# Fitting a minibinder to a krill protein-tyrosine-phosphatase

Let us begin with an arginine. In protein-tyrosine-phosphatases, it belongs to the signature loop that cradles a substrate's phosphate. Our target was such a protein, from the krill Meganyctiphanes norvegica, and the site took in that loop, a helix near the start of the chain, and the strand and loop following that helix.

The target sequence, possibly one domain of the protein: MVNLEAAVESFCIGNSDGKLIQKRNLCSEISSILPWLFLSGARAVREARLHELGITNVINTAVELPEQPLDNIEVTTVQLQDVPGANLSQYLHQICDKLESIRLSDGRALIHCVAGVSRSPSFVLAYLVKYGGMSLREAYQHVYIIRPCVRPNLGFFEHLIAFEYLERGESTVHMVTNPELGMTVPDVCENELHVLKDQRWALSIKERRGFENRYA

The starting design, a helical minibinder of 64 residues: MKNLIKNLSIESVVYLYEEFLDYVDDDDSEEEIKKEFKKQYGDIEDKKIYDRLLKILIKLVKKN

Predicted complex (target, then binder):
Amino acid sequence: MVNLEAAVESFCIGNSDGKLIQKRNLCSEISSILPWLFLSGARAVREARLHELGITNVINTAVELPEQPLDNIEVTTVQLQDVPGANLSQYLHQICDKLESIRLSDGRALIHCVAGVSRSPSFVLAYLVKYGGMSLREAYQHVYIIRPCVRPNLGFFEHLIAFEYLERGESTVHMVTNPELGMTVPDVCENELHVLKDQRWALSIKERRGFENRYA
Amino acid sequence: MKNLIKNLSIESVVYLYEEFLDYVDDDDSEEEIKKEFKKQYGDIEDKKIYDRLLKILIKLVKKN
Repeated sequence: MVNLEAAVESFCIGNSDGKLIQKRNLCSEISSILPWLFLSGARAVREARLHELGITNVINTAVELPEQPLDNIEVTTVQLQDVPGANLSQYLHQICDKLESIRLSDGRALIHCVAGVSRSPSFVLAYLVKYGGMSLREAYQHVYIIRPCVRPNLGFFEHLIAFEYLERGESTVHMVTNPELGMTVPDVCENELHVLKDQRWALSIKERRGFENRYA
Repeated sequence: MKNLIKNLSIESVVYLYEEFLDYVDDDDSEEEIKKEFKKQYGDIEDKKIYDRLLKILIKLVKKN
């Protein structure tokens, strides 16, 4: 099992053309998923920046974040923990419908959690399925291209797969058992998770400069 | 921010790391990083959380 330190490194340290890089802006970067729908972490929630983007609504999906009043911006909060056992499904329709009402009112929405990788992307994916005319696979691919750090926890993915089936009558993303990872993962994430394991191995070798790779 | 510190999760540590990078970078010595950490987070009452967060943040800062 990956411990906390290793898991944090997987989000904060990446690889670009064989070079290790720090990912410094996950919590502060704002991703435009649609012309009116923005996805971010909590550090992006700064009043001047949101006014510059014309944001009319903020949806905070992280229970651990305090409610922050924002001038001329309607704030909605969702009391959701980022754990596989949290009941994402109970909020999916409510938040999808809220997002659609914002669109129909010519509003511009920012939906966020702490890092913009799990909770808030899950609602974006559900919205794209319910109102965006996309399968879950298409929705995930659309969001991933724009914001490559998106990685809903495995329980949330299971909820989204069920949501797609109920909304569209088919399932386009499947949980698959991967022996090398030692876990069951969504097929759309399987290649990404293999790349991250390879990057972690490369990081370990570079940190041990001059130390030859040994078994395990 | 008290809730982010009370229960160190992946997202809370990622958030605190990005925040800490406002004050330090990989050119700083470990001593300089420790000094800045105490300045920013010295009011953490739980010593186990303090020590664990410090250890993680030093490691992440020096990975450049």

Every structure here was modelled, and every effect on binding was predicted rather than measured.

That arginine was target R119, and it formed a salt bridge with binder E11. The binder's second helix ran across the site, with I10, V13 and V14 against the target's opening helix and E18 against its loop from R24 to C27. The binder's fourth helix and tail met target L4, E5, V8, E9, I13 and Q22. A script chose the substitutions, and each variant was compared with the best so far, which I will call the working design.

## 1. V14I

The substitution V14I, in the binder's second helix, was predicted to strengthen binding. Valine had rested against target C12 alone, whereas isoleucine also reached F11, L26 and A115. The extra carbon probably filled a hydrophobic space between the target's helix and loops. Although binder E18 lost its contact with target R24, I14 entered the working design.

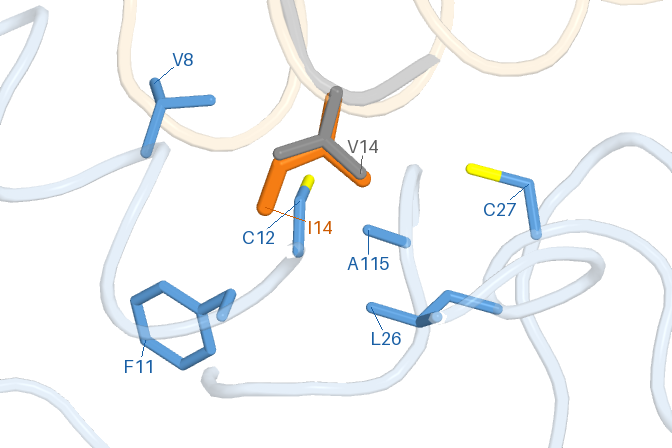
V14I, with the old side chain in gray, the new one in orange, and target V8, F11, C12, L26, C27 and A115 in blue. The close-ups each come from a single predicted structure, whose polar contacts are dashed; the text follows the consensus of the predictions, so the two can differ.

## 2. S9T

With S9T, in the loop before the binder's second helix, predicted binding stayed about the same. Serine had only grazed target L4, and threonine did likewise, so its added methyl group apparently found little to cover. Binder E18 regained its contact with target R24, but the working design kept serine.

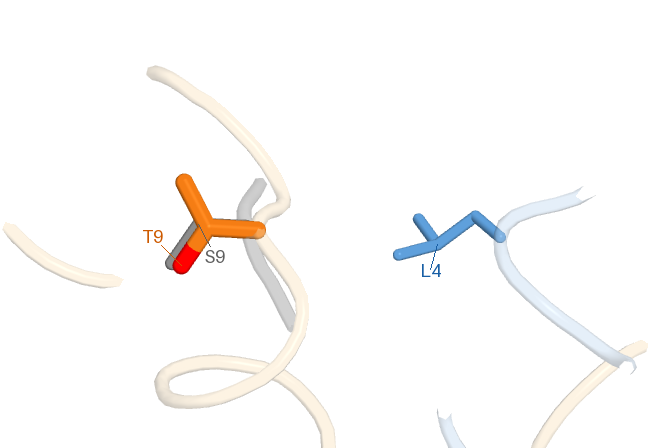
The binder's S9T substitution beside target L4.

## 3. E19Y

The E19Y variant scored about level with the working design. Trading a negative charge for an aromatic ring was a big chemical change, yet both side chains merely brushed target R43. This position on the second helix seemed too peripheral for the difference to count, and the variant was set aside.

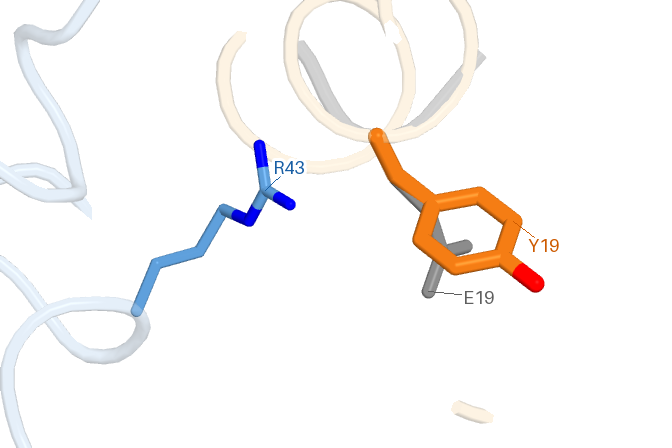
The binder's E19Y substitution beside target R43.

## 4. R52K

In the fourth helix, R52K made no appreciable difference to the prediction. Arginine had lain against target L4, while the shorter lysine hardly reached it. Either that contact was worth little, or another flexible, positive side chain was an adequate stand-in. Arginine stayed.

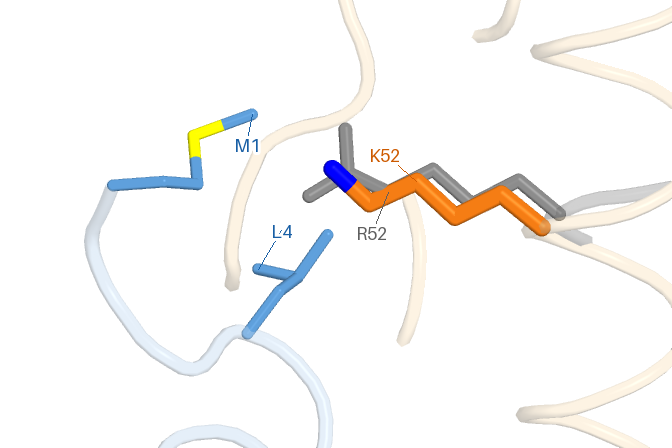
R52K on the binder, with target M1 and L4.

## 5. K63V

K63V, in the binder's tail, came out ahead in the prediction. Lysine had touched target I13 and formed a salt bridge with E9, but it also sat near the positive R200. Valine gave up the bridge, nestled against target I13, L20, I21 and Q22, and made a backbone hydrogen bond to K206.

The neighbours adjusted too. Binder R52 gained a salt bridge with target E5, and binder L60 reached target C12 and I13. Meanwhile, binder Y17 lost its hydrogen bond to target Q22, and binder I56 its contact with target L4. Better nonpolar packing and less charge repulsion plausibly outweighed the losses. V63 was carried forward.

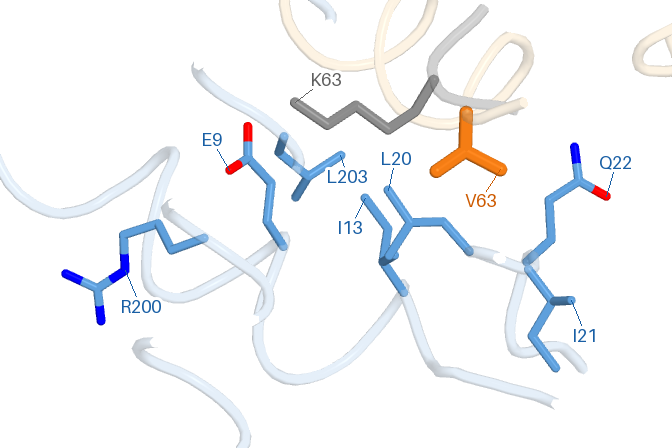
K63V on the binder, among target E9, I13, L20, I21, Q22, R200 and L203.

## 6. S9T, I10V and E19Y

Together, S9T, I10V and E19Y were predicted to boost binding. At the start of the second helix, isoleucine had touched target L4, A7 and F11, and valine touched A7, V8 and F11 instead. Binder T9 and Y19 still only skimmed target L4 and R43, respectively, while binder E18 gained a backbone hydrogen bond to that arginine.

You might be tempted to credit I10V, since the other two had been neutral on their own. But it was never tried alone, and the working design had changed in the meantime, so the gain belonged to the combination. All three were kept.

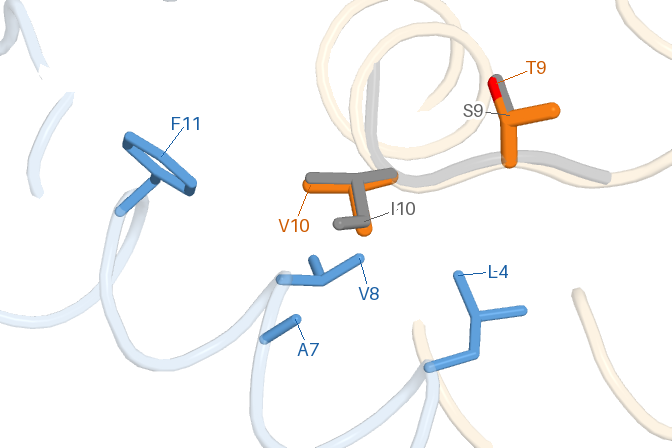
I10V and S9T on the binder, with target L4, A7, V8 and F11.

## 7. Y15L, L21D and E30Q

The variant combining Y15L, L21D and E30Q scored far below the working design. It could not be placed reliably on the target, leaving only the old contacts to reason from. On the second helix, Y15 had spread across target C27, A42, R43 and V114, and L21 had leaned on target R24. Binder E30, in the third helix, had made no lasting contact.

Losing the broad tyrosine ring may have left a gap, and aspartate offered less nonpolar surface and less helix stability than leucine. The effects could not be separated, and none of the three was kept.

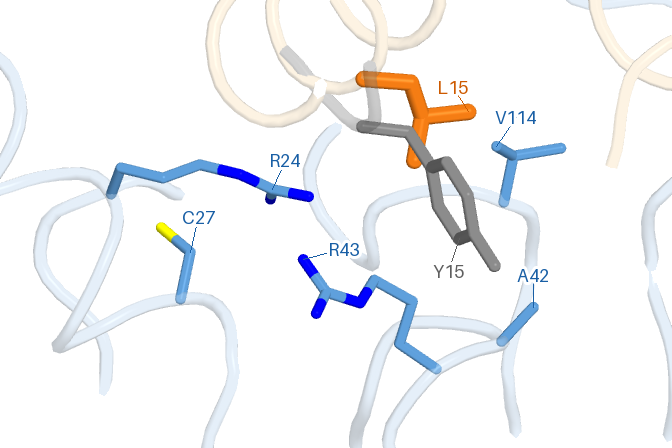
Y15L on the binder, with target R24, C27, A42, R43 and V114.

## 8. E18M

E18M was predicted to weaken binding severely. From the second helix, glutamate had lain along target N25, L26 and C27 and hydrogen-bonded to their backbone. Think of such a loop as a row of amide groups that a carboxylate can satisfy. Methionine had the length but lacked those oxygens, which probably explained why no dependable binding arrangement emerged. Glutamate remained.

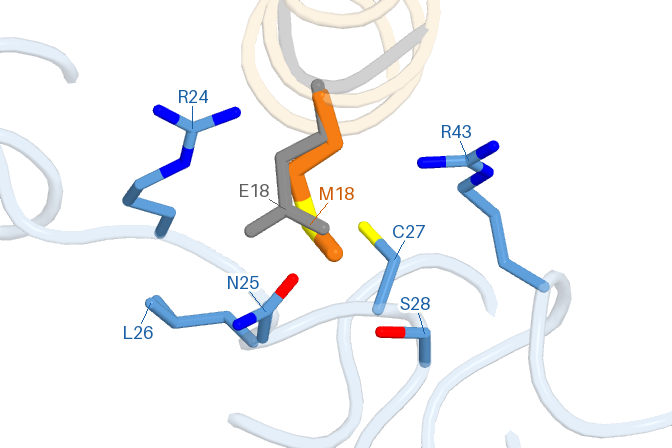
E18M, overlaid on the working design's pose, with target R24 through S28 and R43.

## 9. L60Q

L60Q, in the fourth helix, came out far behind in the prediction. Leucine had sat against target E9, C12 and I13, with a backbone hydrogen bond to Q22. Glutamine touched target L20 instead.

The change spread to the second helix, where I14 lost target C12 and L26, and Y17 also lost C12. A new contact between binder L8 and target L4 did not make up the difference. A polar amide seemed to have unsettled a hydrophobic cluster shared by both binder helices, and the working design kept leucine.

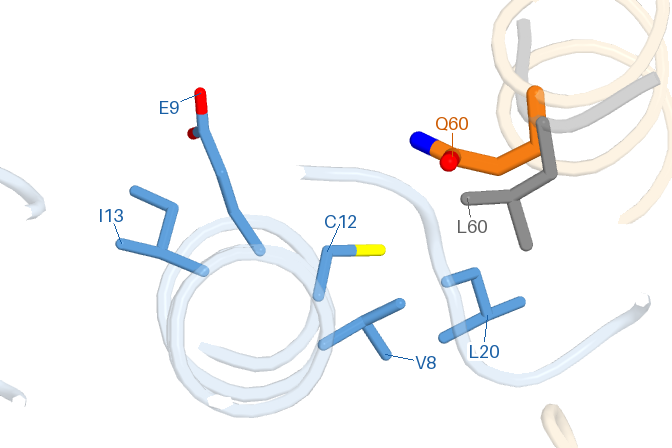
L60Q on the binder, with target V8, E9, C12, I13 and L20.

## 10. I49K

I49K was expected to help binding, and it joined the working design. Neither isoleucine nor lysine at this fourth-helix position made steady contact with the target, so the contacts did not explain the gain. An effect on the binder's own fold or overall charge was possible, but only a guess.

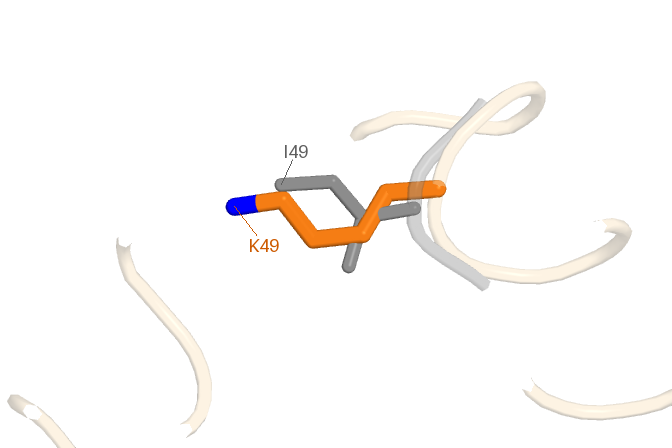
I49K on the binder, with no target residue near enough to be drawn.

## 11. E11I, E18F and K59Q

The combination of E11I, E18F and K59Q was predicted to diminish binding greatly, and its position on the target was uncertain. Binder E11, despite lying near the acidic target residues E64 and D82, had paired with R119 and hydrogen-bonded to the backbone of V114 and A115. Binder E18 had held the target backbone from N25 to C27, and binder K59 had formed salt bridges with target E9 and E207.

The isoleucine and phenylalanine side chains could not supply those hydrogen bonds, and glutamine had no charge. Any of these losses might have contributed, though replacing E18 alone had already proved very costly. The variant was dropped.

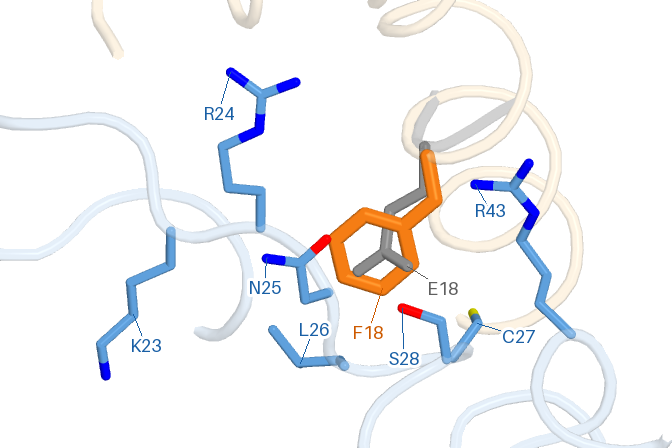
E18F, overlaid on the working design's pose, with target K23 through S28 and R43.

## 12. L8Y, L21A and V61Y

With L8Y, L21A and V61Y, the binder scored far below the working design. In the loop, Y8 settled against target L4, which leucine had only grazed. In the second helix, alanine largely let go of target R24. In the fourth, Y61 met R24 in place of valine's backbone hydrogen bond to target Q22.

Elsewhere, binder E18 lost its backbone hydrogen bond to target R43, while binder K59 and V63 lost contact with target L203 and Q22, respectively. The new aromatic contacts may have come at the expense of the wider fit, but no single substitution could be blamed. None went forward.

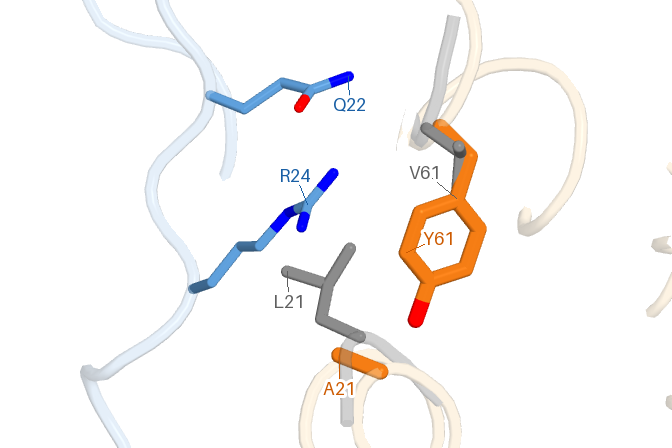
V61Y and L21A on the binder, with target Q22 and R24.

## 13. E18V

E18V was expected to hurt binding badly. Where glutamate had followed target R24 through C27, the valine variant gave no trustworthy model of the complex. Valine was short and less comfortable in a helix, but the longer, helix-friendly methionine had also fared very poorly. The likeliest shared cause was the loss of side-chain hydrogen bonds to the target backbone. E18 was retained.

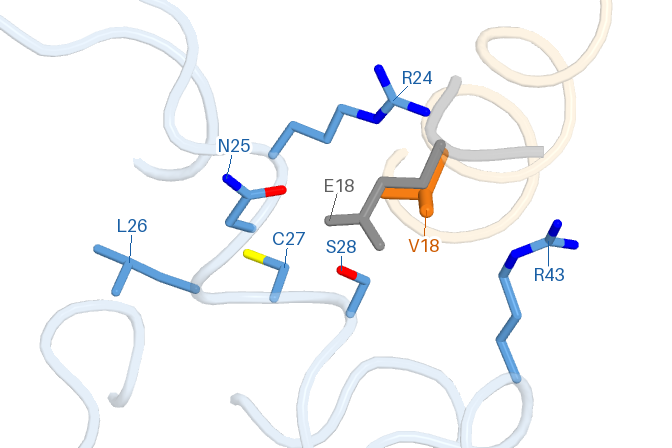
E18V on the binder, with target R24 through S28 and R43.

## 14. V63N

Back in the tail, V63N was predicted to weaken binding sharply. Valine had rested on target I13 and Q22, with a backbone hydrogen bond to K206, whereas asparagine made only glancing contact with target L20, L203 and K206. Binder Y17 recovered its hydrogen bond to target Q22, but binder K59 lost target L203 and binder L60 lost target C12.

With both lysine and asparagine behind valine, this spot appeared to prefer a compact nonpolar side chain. Valine stayed.

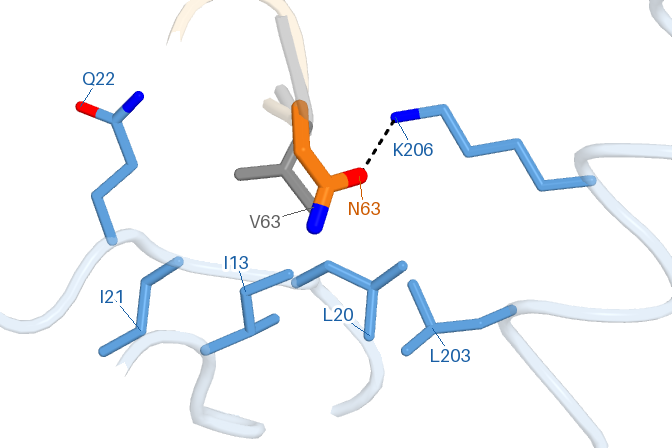
V63N on the binder, among target I13, L20, I21, Q22, L203 and K206.

## 15. R52P

R52P came out behind in the prediction. Arginine had touched target L4 and formed a salt bridge with E5, and proline kept neither contact. Proline also lacked the backbone amide hydrogen that a helix uses, so it may have strained the fourth helix as lysine would not. Binder K55 and K59 picked up salt bridges with target E5, and binder V10 reached target L4, perhaps softening the loss. The substitution was not adopted.

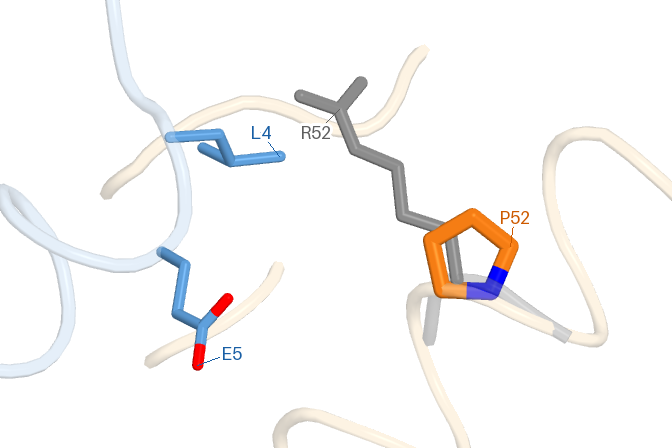
R52P on the binder, with target L4 and E5.

## What this target wanted from a binder

The best design overall was variant 10, which carried S9T, I10V, V14I, E19Y, I49K and K63V. It scored far above the start, and its interface was predicted with confidence.

Its sequence: MKNLIKNLTVESVIYLYEYFLDYVDDDDSEEEIKKEFKKQYGDIEDKKKYDRLLKILIKLVKVN

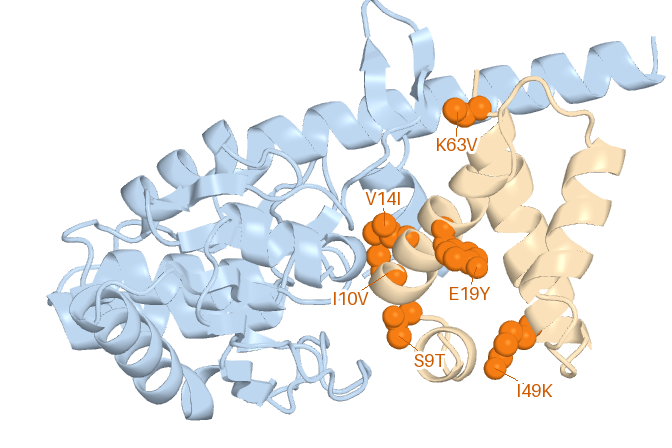
The whole final complex, with the target in pale blue, the binder in pale orange, and side chains that differ from the start as orange spheres.

So what did the predictions favor? First, they favored glutamate at binder position 18, hydrogen-bonded to the target backbone from N25 to C27. Second, they favored aliphatic side chains around target F11, C12 and I13: isoleucine at binder position 14, leucine at 60 and valine at 63. Single substitutions supported each of these choices.

Other positions carried the modelled interface but were changed only in combinations. These included glutamate at 11 for target R119, tyrosine at 15 across target C27, A42, R43 and V114, and lysine at 59 for target E9 and E207. Valine at 10 and leucine at 21 added nonpolar contacts. Position 52 accepted arginine or lysine when they were compared, and lysine at 49 was favored for reasons that remained unclear.

The predictions argued against nonpolar replacements at binder position 18, polar amides at 60 or 63, and proline at 52. They favored a binder that offered carboxylates to the target's loop backbones and kept a snug hydrophobic cluster around its C12 and I13.